# A nanobody against an ABC transporter substrate-binding protein

The target was an ABC transporter substrate-binding protein from Gammaproteobacteria.

Target sequence: DAGQRLSTRFREGMRRLAERYRRDKPLKVFYQVWDRPLYTIGGRQVISDALRVCGAENLFGDLPQPAPQVSVEAVLARDPAVIVAGSHAQLELWRQWPALAATRRGQLYRIEDKNLERPSFAMLAATEKLCRSLAGAR

Starting nanobody, numbered sequentially along the chain: EVQLQESGGGLVQAGGSLRLSCAASGSISSYLLSGWYRQAPGKQREVVAVILRTGKELYVDSVKGRFTISRDNAKNTVYLQMNSLKPEDTAVYYCNVLSAANLSSPEWGKGTLVTVSS

Structure prediction before any mutation:
């Protein structure tokens, strides 16, 4: 069955990525959806699953809403190691916080891939790109 | 609903020092973050310093080494010690706090005026 073979390859691909990018201590990532107002992803959003596969965790994975609004202060309080946004303009606000771990380490990454936002077979390739983008972060 | 009251502002000569206090109506140990911001005439409000519940202190570059944020949980008070003051530090200073109950919006005080003369 072609559908079963594709589903099997997808599950195997995701498992292989999870093994390759496994970390003892998950990388804390703030996934920025928008900047004014500041929106992020909640724990049930599929991007949280992709982060987990890459050895990372959603900074706001405890929030149940799909796209919760948070304040700059909430991000500062949780001190992410990495910040991801769809554009460099959206990342600029974090440069004013040099003691924030993500800023101090230069771990402000532009990543825009709509295939991370919905479950599909294209999500495997998108997840691998995400994992590669995060691989050097500490 | 927390209420915040700043005090300690005033007129000071350049090179001088002031200590600002921000008294909270509730337990300050429960907040994720406390901070000091300032707004100079005609400018947007800007961050000065924040202190996390963990005790980690974050400062803007222009005040690092001159200003120190601290807190006293027993007195439910956040402080900003301002040394080596410059005329550029003239602003209304606001404190804020962030509760775990509302991650989208911190609570703000009413502000205290600091004027640094040459």
């Amino acid at each position: 069955d072609a559908g079963q073979r594709l589903s099997t390859r997808f599950r195997e691909g995701m498992r292989r990525l999870a093994e390759r990018y496994r970390r003892d201590k998950p990388l804390k990532v703030f996934y920025q959806v928008w900047d004014r107002p500041l929106y992020t992803i909640g724990g049930r959003q599929v991007i949280s699953d992709a982060l987990r596969v890459c050895g990372a965790e959603n900074l706001f994975g405890d929030l149940p809403q799909p796209a919760p609004q948070v304040s700059v202060e909430a991000v500062l309080a949780r001190d992410p190691a990495v910040i991801v946004a769809g554009s460099h303009a959206q990342l600029e606000l974090w440069r004013q916080w040099p003691a924030l771990a993500a800023t101090r380490r230069g771990q402000l990454y532009r990543i825009e891939d709509k295939n991370l936002e919905r479950p599909s077979f294209a999500m495997l390739a998108a997840t691998e790109k995400l994992c590669r983008s995060l691989a050097g972060a500490r | 609903e927390v209420q915040l009251q700043e005090s300690g502002g005033g007129l000071v000569q350049a090179g001088g020092s002031l200590r600002l206090s921000c008294a909270a109506s509730g337990s300050i140990s429960s907040y994720l973050l406390s901070g000091w911001y300032r707004q100079a005439p005609g400018k947007q409000r800007e961050v000065v310093a924040v202190i996390l519940r963990t005790g980690k202190e974050l400062y803007v570059d222009s005040v690092k080494g001159r200003f120190t944020i601290s807190r006293d949980n027993a007195k439910n008070t956040v402080y900003l010690q301002m040394n080596s003051l410059k005329p550029e530090d003239t602003a209304v200073y606001y404190c804020n706090v962030l509760s775990a109950a509302n991650l989208s919006s911190p609570e703000w005080g009413k502000g205290t005026l600091v004027t640094v003369s040459s």

All structures and outcomes here were computed from models of the interface, and none was measured.

## The CDR loops and the target's helical face

Round 1 checked L58M, in the binder's CDR2, in silico, and it looked like an upgrade. The leucine had rested against target L76 and A99. Methionine kept A99 and traded L76 for W97 and L100, while binder K56 also settled against A99. The longer, more flexible side chain may have fitted this hydrophobic patch better in the starting design. This variant became the parent.

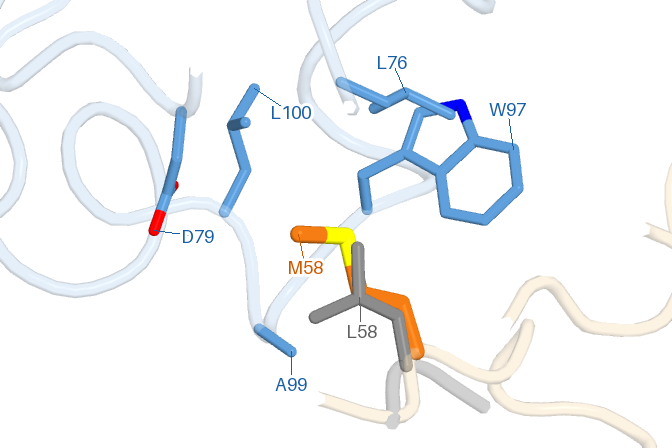
L58M beside target L76, W97, A99 and L100, with the old side chain in gray, the new one in orange and target residues in blue. Each close-up shows one of several predicted models, with close polar atoms joined by dashes; some don't hold up in repeat predictions, and the text doesn't count them.

In round 2, the verdict on L98T in CDR3 was essentially unchanged predicted binding. Leucine had lain against E73 and A74 on the target helix, whereas the shorter threonine only grazed them, and binder P106 lost its contact with E73. Close packing here was apparently not essential. The parent was retained.

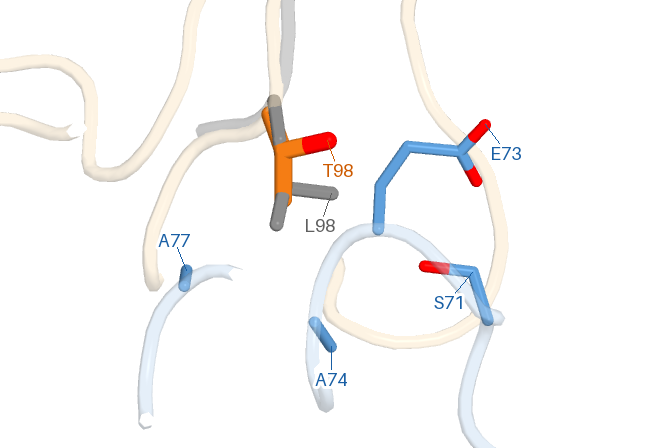
L98T with target S71, E73, A74 and A77.

Relative to the parent, round 3's CDR2 pair, K56R and M58L, seemed to disfavor complex formation in the model. Arginine preserved the lysine's salt bridge to target D79 and its hydrogen bond to the A99 backbone, and it too sat near the like-charged R104, but it no longer nestled against A99. Leucine at 58 gave up target L100. Because the pair also undid round 1, the loss could not be pinned on arginine. Neither substitution was kept.

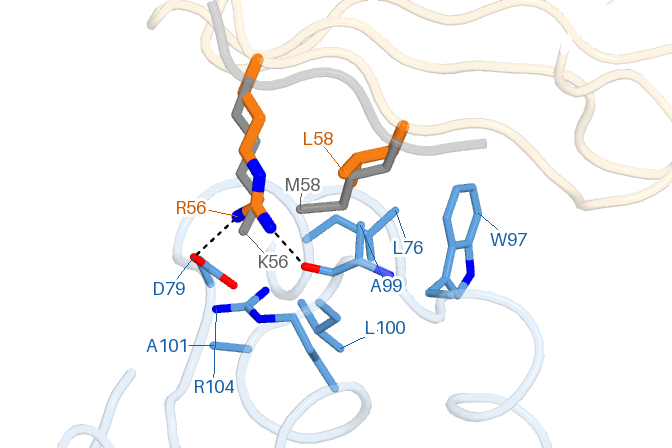
K56R and M58L with target D79, W97, A99, L100 and R104.

In the L32E variant of round 4, predicted recognition of the target was intact. Both leucine and glutamate at this CDR1 position merely brushed target A77, so the new charge probably lay too far out to matter. The parent stayed.

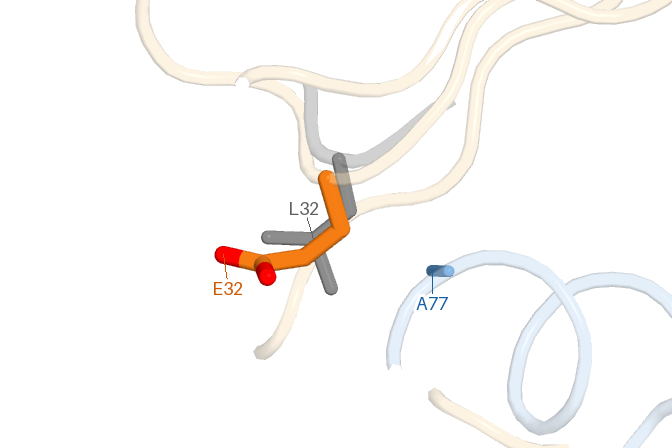
L32E near target A77.

Given L52I in CDR2, the round 5 variant was expected to surpass the parent in binding. Leucine had touched target L76 and A77, and isoleucine touched only A77, so the contacts did not explain the gain. The variant became the new parent.

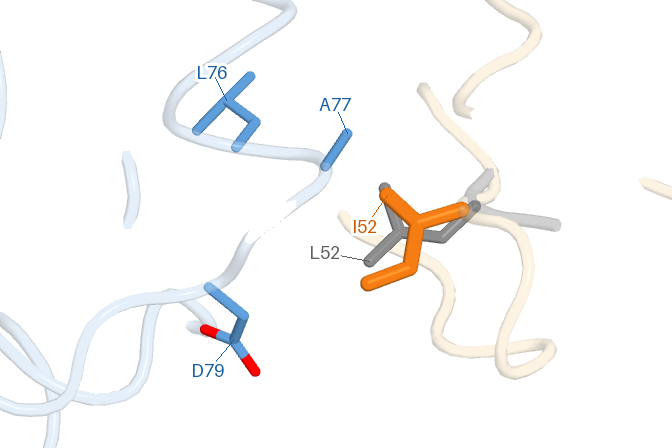
L52I with target L76, A77 and D79.

## CDR3 and the target segment from Q69 to E73

Checked in silico, round 6's S104I in CDR3 looked like a wash. Isoleucine leaned on target Q69 just as serine had, and its added hydrophobic bulk found no new partner. The parent was unchanged.

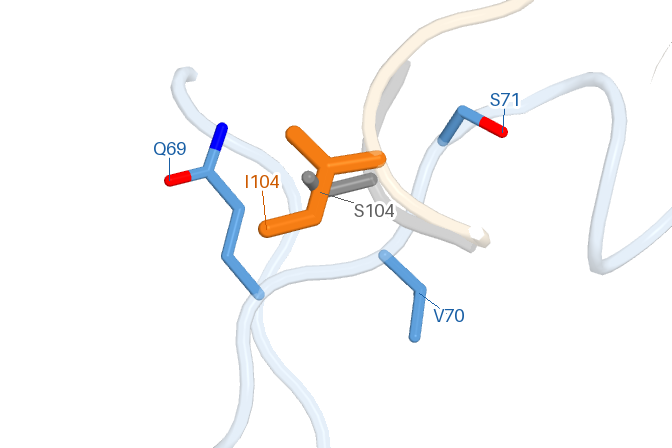
S104I with target Q69, V70 and S71.

Round 7 combined S104I with P106T, also in CDR3, and the computed verdict was improved binding. I104 now extended along target Q69, V70 and S71, although T106 made no lasting contact where proline had met E73. In the binder's framework, V47 reached target V72 and D61 formed a backbone-to-backbone hydrogen bond with Q96. Binder M58 gained target D79, while L103 lost A74.

Since S104I alone had been neutral, the gain needed P106T, either by itself or in partnership. Removing the rigid proline may have let the loop settle differently. Both substitutions were carried forward into the new parent.

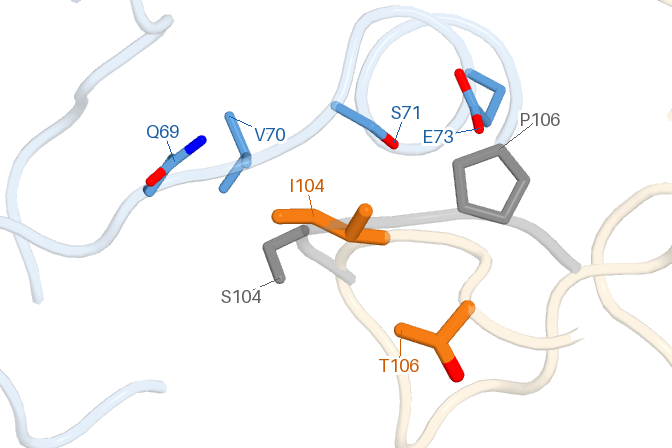
S104I and P106T with target Q69, V70, S71 and E73.

## CDR2 and CDR3 around the target helix

Relative to this parent, round 8's I52W and Y59L, both in CDR2, were predicted to strongly disfavor complex formation. Tryptophan added contact with target L76 and a hydrogen bond to the A77 backbone, while position 59 stayed at the fringe of target Q96, W97 and P98. However, binder K56 lost both its hydrogen bond and its packing with A99, and binder L33 lost E73. The large ring may have won its own contacts by displacing its neighbors, though this round alone could not separate the two changes. Both were dropped.

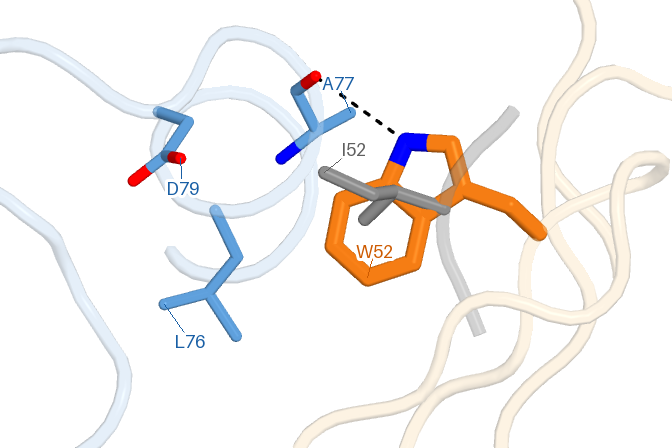
I52W with target L76, A77 and D79.

In the round 9 variant, carrying K56S in CDR2 and L98A in CDR3, predicted recognition was far poorer. The model could not place the binder reliably, so there were no new contacts to read. Serine could not replace the lysine's salt bridge to target D79, and alanine offered much less surface to E73 and A74. Either loss, or both, could have been responsible, and the parent stood.

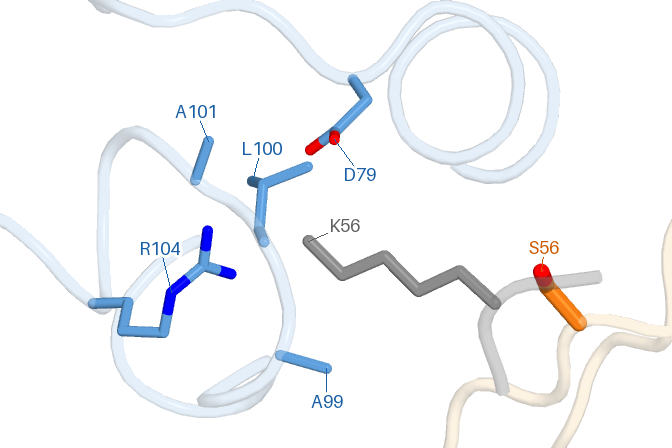
K56S with target D79, A99, L100 and R104.

Given L98I, the round 10 variant was expected to roughly equal the parent. Isoleucine held target E73 but released A74, which binder L103 picked up while losing V70 and its backbone-to-backbone hydrogen bond with S71. CDR3 seemed able to accommodate a differently branched aliphatic residue at little net cost. Leucine was retained.

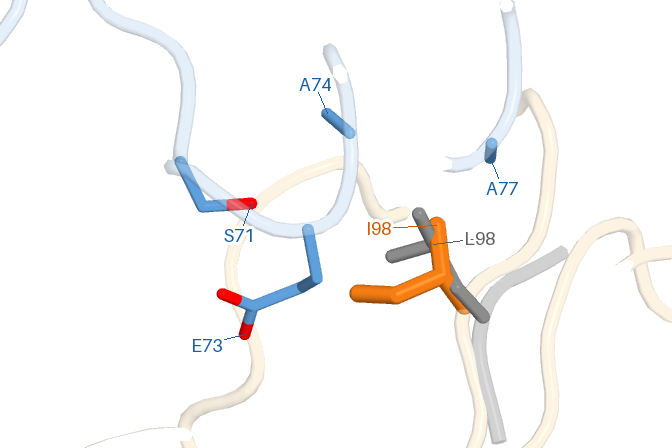
L98I with target S71, E73, A74 and A77.

Round 11 tested L98N in silico, and it looked like a downgrade. Asparagine kept no stable hold on target E73 or A74. Binder L103 also lost the hydrophobic target residues F60 and L63, despite new CDR3 contacts from A101 to the target's R78 and from N102 to its V70. Unlike leucine, isoleucine or threonine, asparagine has no methyl group, and it may have been too polar to seat the loop here. It was not kept.

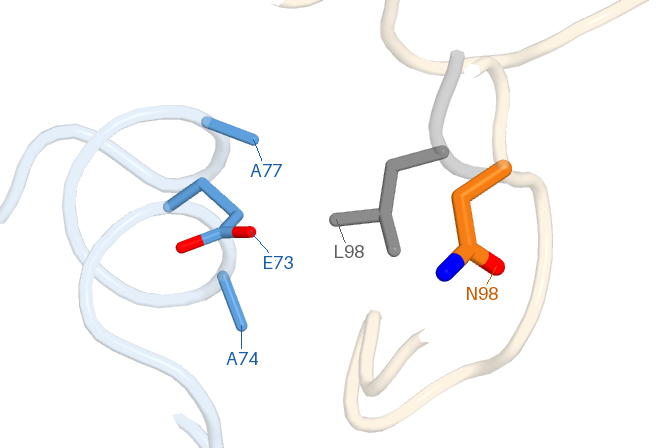
L98N with target E73, A74 and A77.

## CDR2 and the target surface around W97

In round 12, the verdict on Y59L alone was no real change in predicted binding. Leucine, like tyrosine, only skimmed target Q96, W97 and P98. With the parent the same as in round 8, this pointed to I52W as the likely source of that large loss. Tyrosine stayed.

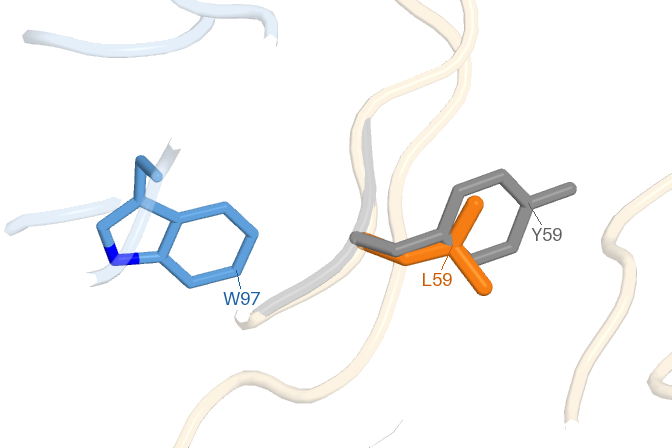
Y59L near target W97.

Relative to the parent, M58L in round 13 seemed to leave modelled complex formation unaffected. Leucine dropped the methionine's contact with target D79 but covered L76, W97, A99 and L100, more of the patch than it had reached at the start. The methionine advantage of round 1 therefore appeared to depend on the rest of the binder. M58 remained in the parent.

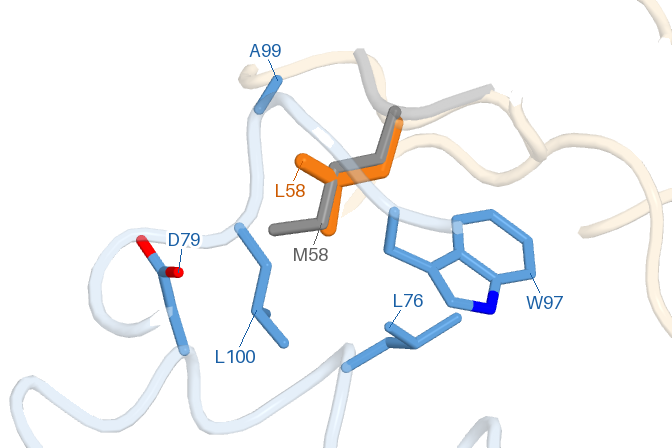
M58L with target L76, D79, W97, A99 and L100.

In round 14's Y59R variant, computed recognition was preserved. Arginine was as marginal to target Q96, W97 and P98 as tyrosine had been, and contact with P98 simply passed from binder K64 to D61. Even a charge seemed harmless at this edge, but the parent was not replaced.

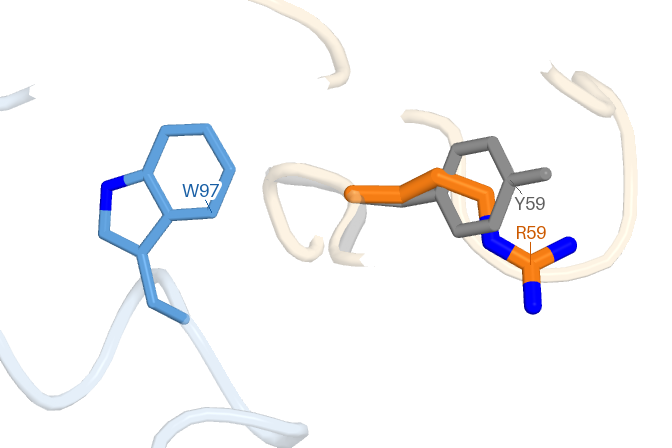
Y59R near target W97.

## The target helix and the neighboring rim

Given L98R in CDR3, the round 15 variant was expected to fall far short of the parent. Arginine formed a salt bridge with target E73 but lost A74. Binder L33 also lost target A77, and K56 lost its packing and hydrogen bond with A99. The long, charged side chain probably disturbed the fit across the interface by more than one ion pair could repay. It was discarded.

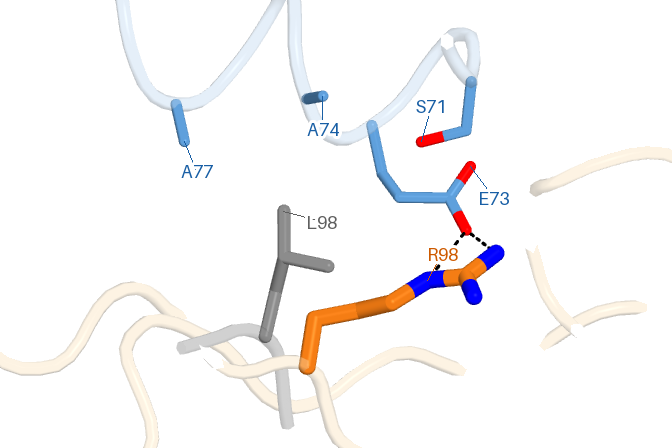
L98R with target S71, E73, A74 and A77.

Checked in silico, round 16's I52L in CDR2 looked neutral. Both isomers rested on target A77, and the edge isoleucine had shown in round 5 was not evident in this background. Isoleucine stayed.

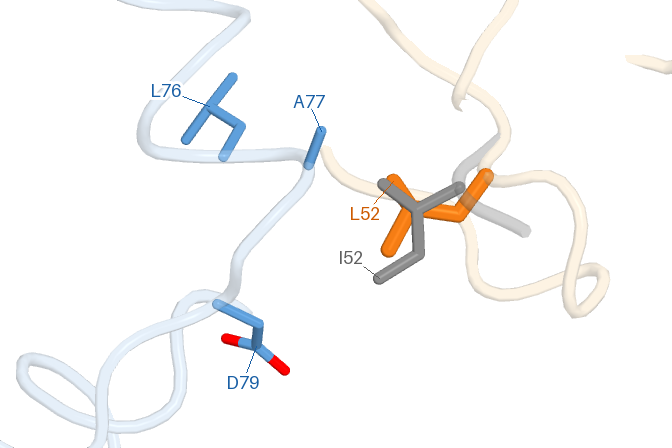
I52L with target L76, A77 and D79.

For round 17, the predicted verdict on Y59S in CDR2 was about the same binding. Serine, like the tyrosine it replaced, had only glancing contact with target Q96, W97 and P98, which suggested that the aromatic ring contributed little. The parent was kept.

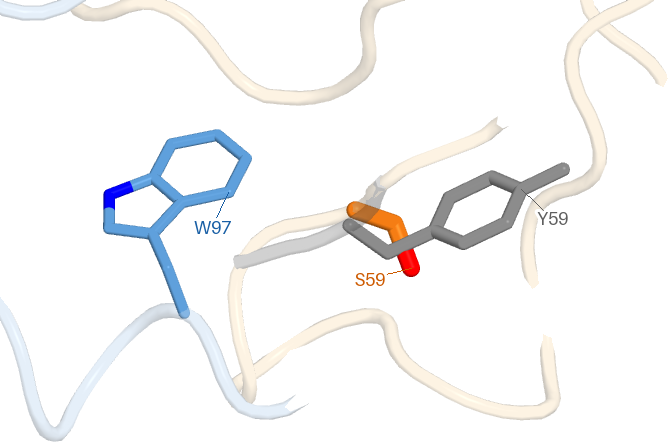
Y59S near target W97.

## What the target wants from a binder

The best design was the round 7 variant, carrying L52I, L58M, S104I and P106T. It was predicted to bind far better than the starting nanobody, with a confidently modelled interface.

Final sequence: EVQLQESGGGLVQAGGSLRLSCAASGSISSYLLSGWYRQAPGKQREVVAVIIRTGKEMYVDSVKGRFTISRDNAKNTVYLQMNSLKPEDTAVYYCNVLSAANLISTEWGKGTLVTVSS

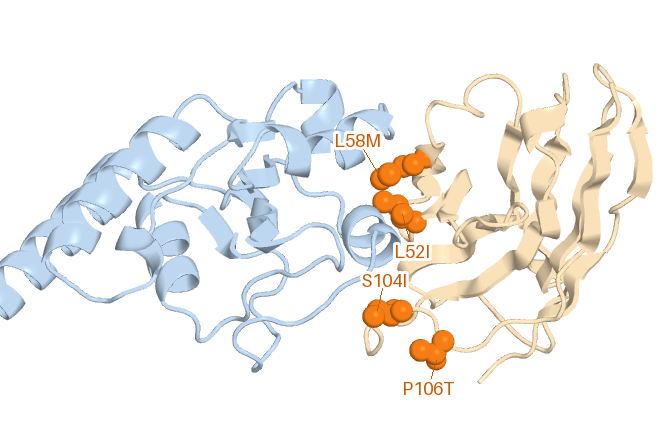
The final complex, with the target in pale blue, the binder in pale orange and side chains that differ from the start as orange spheres.

The predictions favored moderately sized nonpolar side chains against the target's helix and the adjoining W97 patch. Binder position 58 suited methionine, or leucine in the final background, over target L76, W97, A99 and L100. Position 52 suited isoleucine or leucine against A77. Position 98, facing E73 and A74, suited leucine or isoleucine and tolerated threonine in an earlier parent. In CDR3, the models favored I104 along target Q69 to S71 when paired with threonine in place of P106.

Lysine at binder position 56 looked worth keeping for its links to target D79 and A99, although it was never changed alone. Other supports went untested: binder L103 against target F60, L63 and V70, with backbone hydrogen bonding to S71; Y37 hydrogen-bonded to E73; L33 against the helix; and framework residues V47, V60 and D61 around Q96 and W97. The peripheral positions 32 and 59 accepted the substitutions tried without benefit.

The predictions argued against asparagine and especially arginine at 98, and probably against a ring as large as tryptophan at 52. A new salt bridge or hydrogen bond was not favored when it came at the expense of the surrounding fit.